Q: The target is a gamma-glutamylcyclotransferase from Araneidae, the orb-weaver spiders: MSFFYFAYGSNMLTQRMHINCPSALFKCIGELKGFRLSSTDFAHTWKGGAATILESKNDSVWGVVWEISKNHEEKLDMQEKGYQPLNLPIEANLFGRLDCKVYQKLVCKEDVALVSYIYKKVCIQGAKEHGLPLHYIKKLQAIQDNNYKGPIEIPIKIDF

The starting design is an 84-residue minibinder: DILEFLRFIAAGTADTMMQLDEDEPEAFFRSRMRDFVQNLRAEGISDEEVEEFAEAFRARVRTLYAEARRAAASGGGSRRRRRR

The two are predicted to dock like this:
């Protein structure tokens, strides 16, 4: 048995996704309408703000839809500790509307904490790897970061 | 760079197709082709250039997939290179 998971942050990068969910199979890219990206509460792992989504009527968040074995759902939930799991419709070209598990920060307060440079690079590389819209990748590139380039304790390899 | 973008997506497409069974690889390939074409059109690339890039994408995916299929059929160890 499997479920769909929509990743809009570091889990867009396959290398990152497979650390805790090695069964994750790329399904498609997708668009979450009515939301925008934000960052909040400092995440020790990334040395910067943690990505989240906030309702925003005329905005969209693009990401990667993964198909994941139910056996790995608990591990994914543990990785996303501090976020609440939601079930939201994701728009995908050939597949139409897919109901996906999406994580949103439990406390939806706008504490402006910049993402780290390394975190932003991981997200951008995941977006490029899966072919998210180029205009969206440009938006990710324009996000202000805190210039922290590492080290991080997550075993991923990123070229700067 | 569009060519770098094309190469990344084509390789990932072929790799995913190798993990799928029956008629699923062809459906997946069509989905990726549509995404790629839409991406280029959204950037304002001319219809002529979009068509050229689309053909290049198709050719590269087909080549990589065929090569991977041949390696797997010959019983080579590369068949065991699964994405996880």
């Amino acid at each position: 048995m499997s479920f769909f998971y929509f990743a809009y942050g570091s889990n867009m990068l396959t290398q990152r996704m497979h650390i805790n969910c090695p069964s994750a199979l790329f399904k498609c890219i997708g668009e979450l309408k009515g939301f925008r990206l934000s960052s909040t509460d400092f995440a020790h792992t990334w040395k910067g703000g943690a990505a989240t989504i906030l309702e925003s009527k005329n905005d969209s968040v693009w990401g990667v839809v993964w198909e994941i074995s139910k056996n790995h759902e608990e591990k994914l939930d543990m990785q996303e500790k501090g976020y609440q799991p939601l079930n939201l419709p994701i728009e995908a070209n050939l597949f139409g509307r897919l109901d996906c598990k999406v994580y949103q920060k439990l406390v939806c307060k706008e504490d402006v904490a910049l993402v780290s440079y390394i975190y932003k690079k991981v997200c951008i590389q995941g977006a490029k790897e899966h072919g998210l819209p180029l205009h969206y990748i440009k938006k990710l590139q324009a996000i202000q970061d805190n210039n922290y380039k590492g080290p991080i304790e997550i075993p991923i390899k990123i070229d700067f | 760079d569009i060519l770098e973008f094309l190469r990344f997506i084509a390789a990932g497409t072929a790799d995913t197709m190798m993990q799928l069974d029956e008629d699923e690889p062809e459906a997946f390939f069509r989905s990726r082709m549509r995404d790629f074409v839409q991406n280029l059109r959204a950037e304002g690339i001319s219809d002529e250039e979009v068509e050229e890039f689309a053909e290049a994408f198709r050719a590269r995916v087909r080549t990589l997939y065929a090569e991977a299929r041949r390696a797997a059929a010959s019983g080579g160890g590369s068949r065991r290179r699964r994405r996880r």

Where do they meet?

A: The binder's first two helices lie against target residues G131 to K138, with further contacts at L25, F26, I29, N93, L94 and H130. All structures and binding outcomes here are computed, and none has been measured.

Q: Binder S31, in helix 2, rests against target L94. After S31H, does predicted binding go down?

A: Yes, sharply. The design has no reliable placement on the target. The histidine ring may be too bulky for the space beside L94.

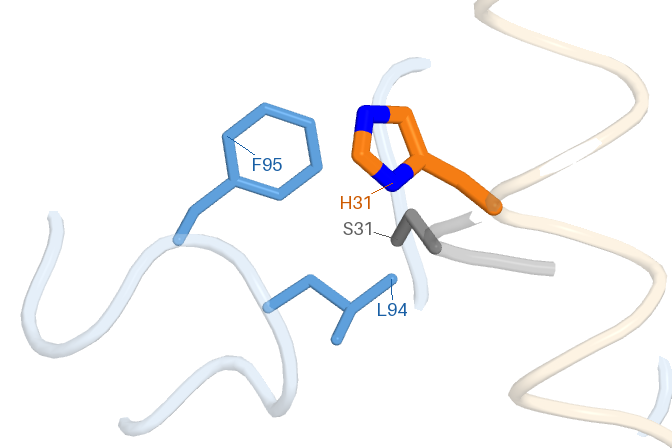
S31H near target L94 and F95, with the old side chain gray, the new one orange and target residues blue. In every panel, a dashed line is a polar contact in that particular model; the discussion ignores those that don't recur across predictions.

Q: Binder F8, in helix 1, grazes target E129. Briefly: F8Y and predicted binding?

A: It impairs it. The binding position becomes uncertain, and so slight an original contact does not explain why an added hydroxyl hurts.

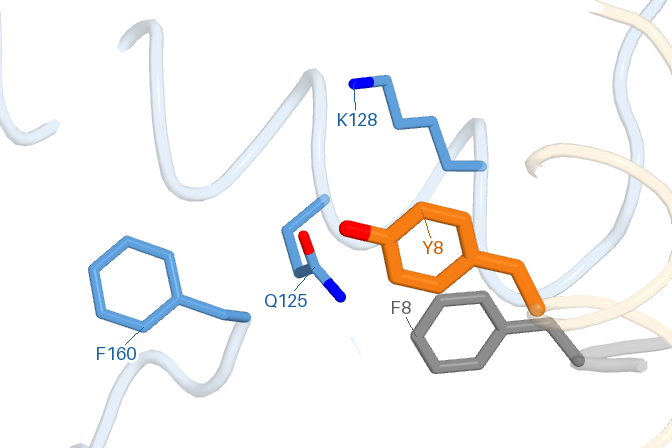
F8Y with target Q125, K128 and F160.

Q: Binder F5, also in helix 1, packs against target G131 and L134. Does F5L retain, exceed or fall short of the baseline's predicted binding?

A: It falls short, with no dependable arrangement of the complex. Leucine is still hydrophobic, but may cover this patch less well than a flat ring.

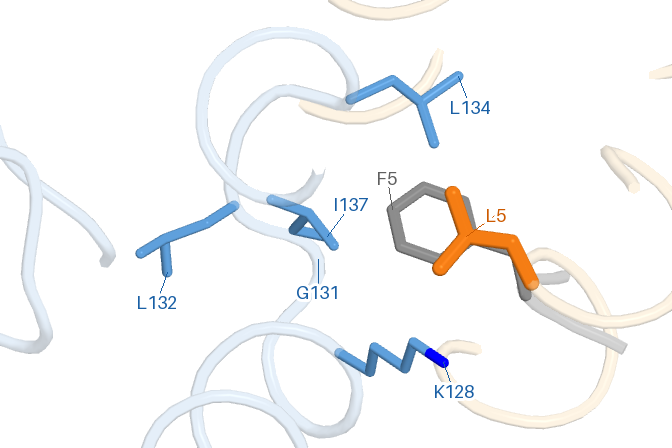
F5L with target K128, G131, L132, L134 and I137.

Q: Binder N39, in helix 2, hydrogen-bonds to the target backbone at G131, L132 and L134 and touches P133. What is the verdict on N39Y?

A: Strongly unfavourable: predicted binding falls, and no convincing fit emerges. A small amide can both donate and accept hydrogen bonds close to a backbone, an arrangement tyrosine probably cannot reproduce.

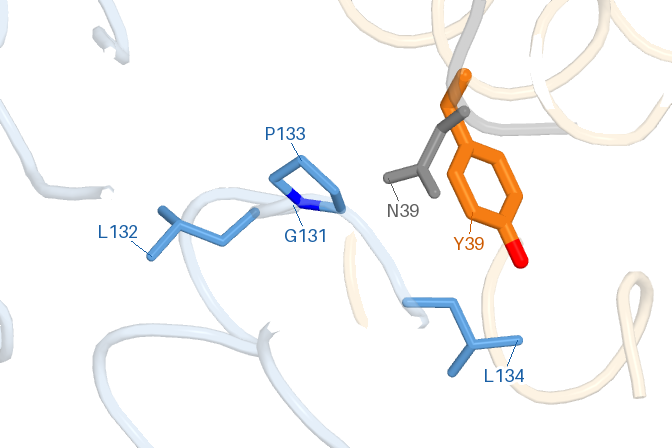
N39Y beside target G131, L132, P133 and L134.

Q: Binder loop residue L20 brushes target L25, Q38 in helix 2 hydrogen-bonds to target N93, and N39 holds that backbone stretch. Does L20V+Q38S+N39M lower predicted binding?

A: Yes, greatly, and the placement is unreliable. Losing the N39 amide is a plausible cause, as with tyrosine, but these substitutions cannot be judged separately.

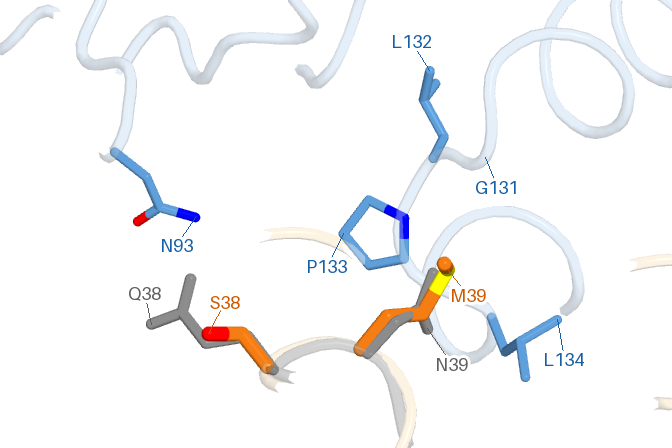
N39M and Q38S near target N93 and G131 to L134, with the variant laid onto the earlier design's pose.

Q: Binder R84, at the tail's end, has no lasting target contact. What does R84Q do to predicted binding?

A: It has essentially no effect. Glutamine makes no stable contact either, so this charge seems dispensable. The starting design remains the baseline.

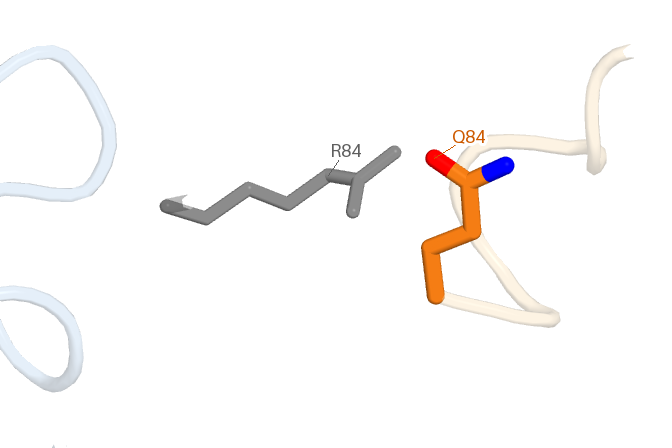
R84Q, with the old binder laid onto the new pose and no target residue close enough to draw.

Q: Binder Q19, in helix 1, lies against target L25. How does Q19R compare with the baseline?

A: It far exceeds it in predicted binding and becomes the new baseline. Arginine still lies against L25, which its long hydrocarbon stem may suit. Elsewhere, binder E4 gains a salt bridge with target K128, and F5 gains packing on K128 and I137. Binder S31 lets go of L94, and D35 of I29 and N93. The benefit may therefore come from a shift of the whole binder.

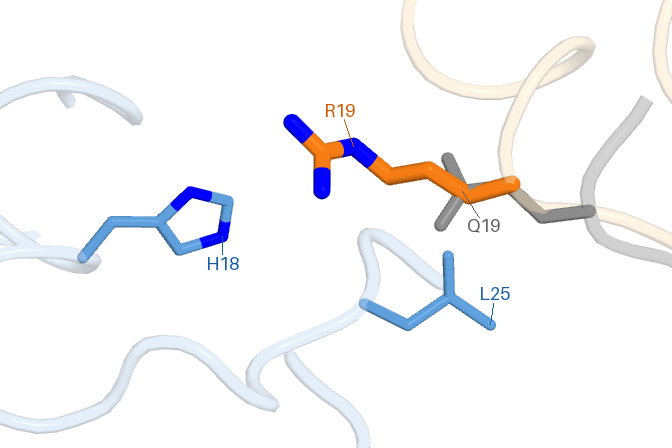
Q19R near target H18 and L25.

Q: In this baseline, binder L20 packs against target L25. What verdict does L20D get?

A: Very unfavourable: predicted binding drops and the docking is uncertain. A carboxylate against leucine likely gives up water without gaining a polar partner.

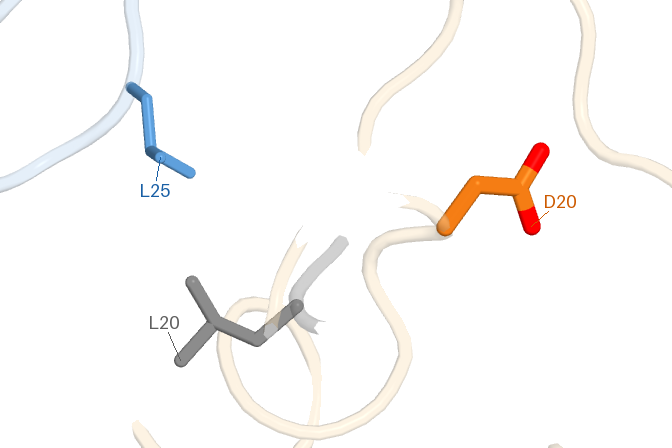
L20D beside target L25, with the variant laid onto the earlier design's pose.

Q: Binder E4, in helix 1, has that salt bridge with target K128. After E4D, does predicted binding fall?

A: No, it rises, and E4D is carried forward. Aspartate keeps the bridge, while binder R7 gains a salt bridge with target D159 and F8 packs against the same residue. Binder R32 moves its hydrogen bond from the backbone of H130 to that of E129, and Q38 loses its bond to N93. The shorter acid may seat helix 1 more favourably.

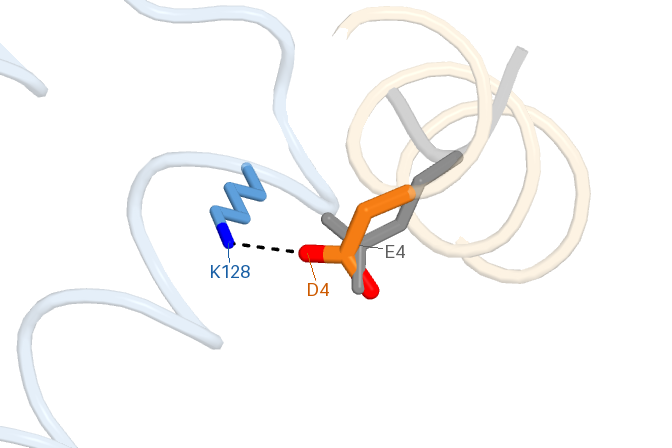
E4D with target K128.

Q: Binder S31 now only skims target L94. Briefly: S31A and predicted binding?

A: No real effect, so the baseline stands. Alanine makes no persistent contact. Together with the histidine result, this suggests that staying small matters more than having a hydroxyl.

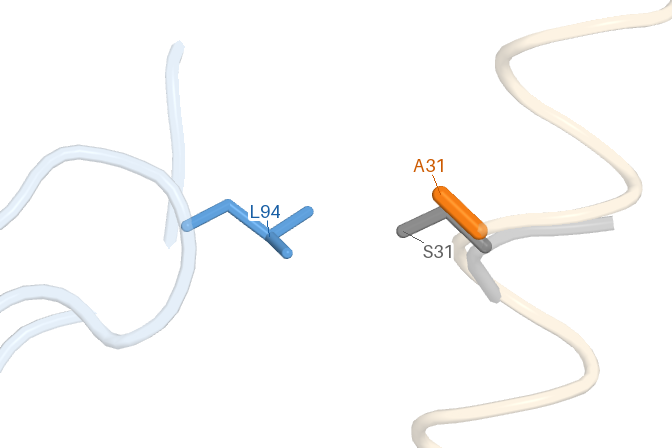
S31A near target L94.

Q: Binder F5 packs against target K128, G131, L134 and I137, I9 in helix 1 touches G131, and loop residue E22 has no regular partner. Does F5Y+I9F+E22R match, beat or trail the baseline?

A: It beats it in predicted binding, and all three substitutions are kept. Y5 preserves the packing and adds a hydrogen bond to the target's L132 backbone, while binder N39 loses its own bond there. F9 packs on H130 and G131, and its backbone hydrogen-bonds to that of K128. R22 has no regular partner either.

Binder R32 gives up packing on H130 and switches its backbone bond from E129 back to H130, and E43 bonds to the H135 backbone. The rings plausibly fit well around G131, which has no side chain in their way, but no single substitution can be credited.

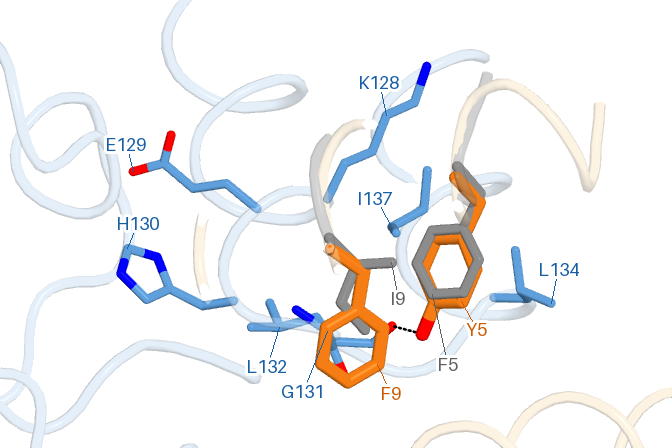
F5Y and I9F against target K128 to L132, L134 and I137.

Q: Binder F8 now lies against target Q125, K128 and E129. What is the verdict on F8A?

A: Neutral: predicted binding is about flat, and F8 stays. Alanine still touches K128 and E129, though not Q125. The ring apparently adds little against these polar residues, even though tyrosine is poorly tolerated in the starting design.

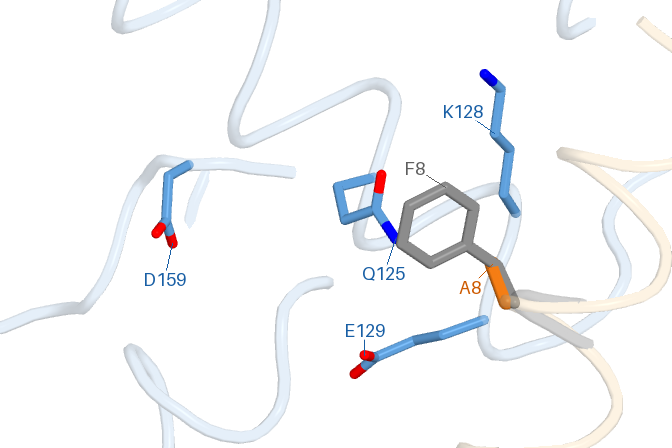
F8A with target Q125, K128, E129 and D159.

Q: Binder Q38 now has only a glancing contact with target N93. Does Q38M reduce predicted binding?

A: No, it stays roughly level, and the baseline is unchanged. Methionine finds no lasting partner. With the hydrogen bond to N93 already gone, there is probably little to lose.

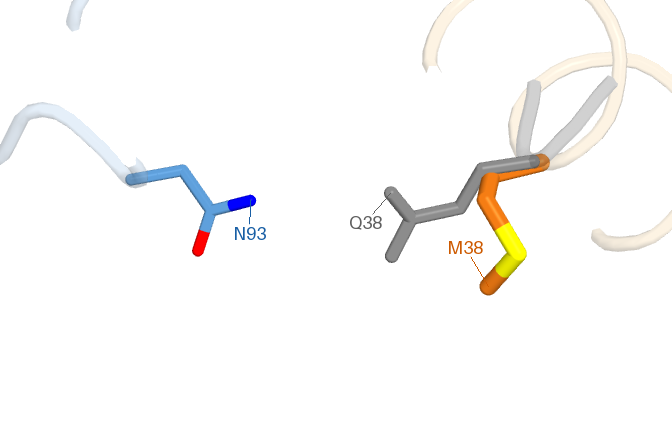
Q38M near target N93.

Q: Binder Y5 packs against target K128, G131, L134 and I137 and bonds to the L132 backbone. Briefly: Y5I and predicted binding?

A: It impairs it severely. Isoleucine keeps K128 and I137 but loses G131, L134 and the hydrogen bond. Binder F9 also loses its bond to K128, and L20 its packing on L25, although N39 gains contact with L134. As with leucine, a branched side chain seems unable to span the patch a ring covers.

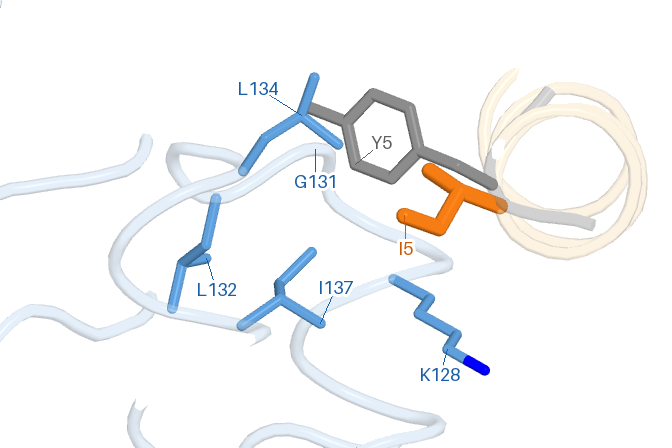
Y5I with target K128, G131, L132, L134 and I137.

Q: Binder F9 bonds to the K128 backbone and packs on H130 and G131, while D15 in helix 1 grazes target T14. Binder E43, in helix 2, touches L134, bonds to the H135 backbone and forms a salt bridge with K138. Where does F9S+D15E+E43R stand against the baseline?

A: It falls far short in predicted binding, with no trustworthy placement. Serine removes the ring, and arginine would put a positive charge near K138. Either could hurt, and a contribution from D15E cannot be excluded.

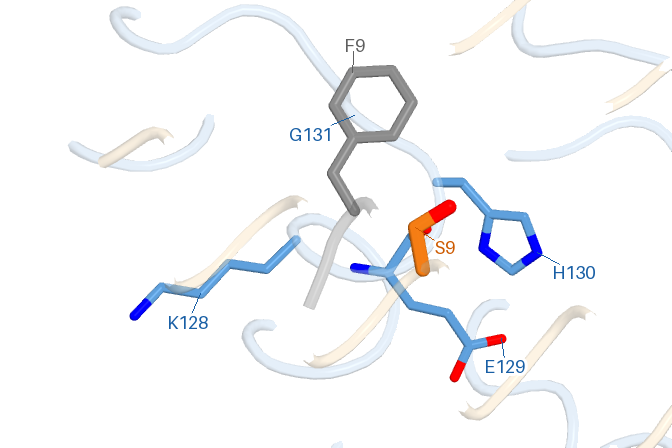
F9S beside target K128, E129, H130 and G131.

Q: Which design is best overall?

A: The one carrying E4D+F5Y+I9F+Q19R+E22R. Its interface is confidently modelled, and its predicted binding is far better than the starting design's: DILDYLRFFAAGTADTMMRLDRDEPEAFFRSRMRDFVQNLRAEGISDEEVEEFAEAFRARVRTLYAEARRAAASGGGSRRRRRR

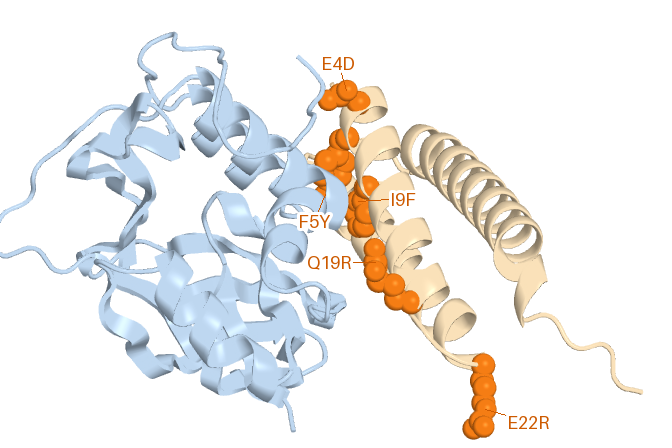
The final complex, with the target pale blue, the binder pale orange and side chains that differ from the start as orange spheres.

Q: What does this target want from a binder?

A: The predictions favor close coverage of target K128 to K138. On helix 1, that means an acid at binder position 4, preferably aspartate, to pair with K128, and an aromatic ring at 5. Tyrosine at 5 and phenylalanine at 9 fare well, though their support comes from a combined design. Beside target L25, the predictions favor arginine at 19 and leucine at 20.

On helix 2, they favor keeping N39 against the target backbone. E43 pairs with K138, and F28 and R32 rest on F26, but their individual importance is not established. Positions 8, 31, 38 and 84 tolerate alanine, alanine, methionine and glutamine respectively, without predicted gain. The predictions argue against leucine or isoleucine at 5, tyrosine at 8 or 39, aspartate at 20 and histidine at 31.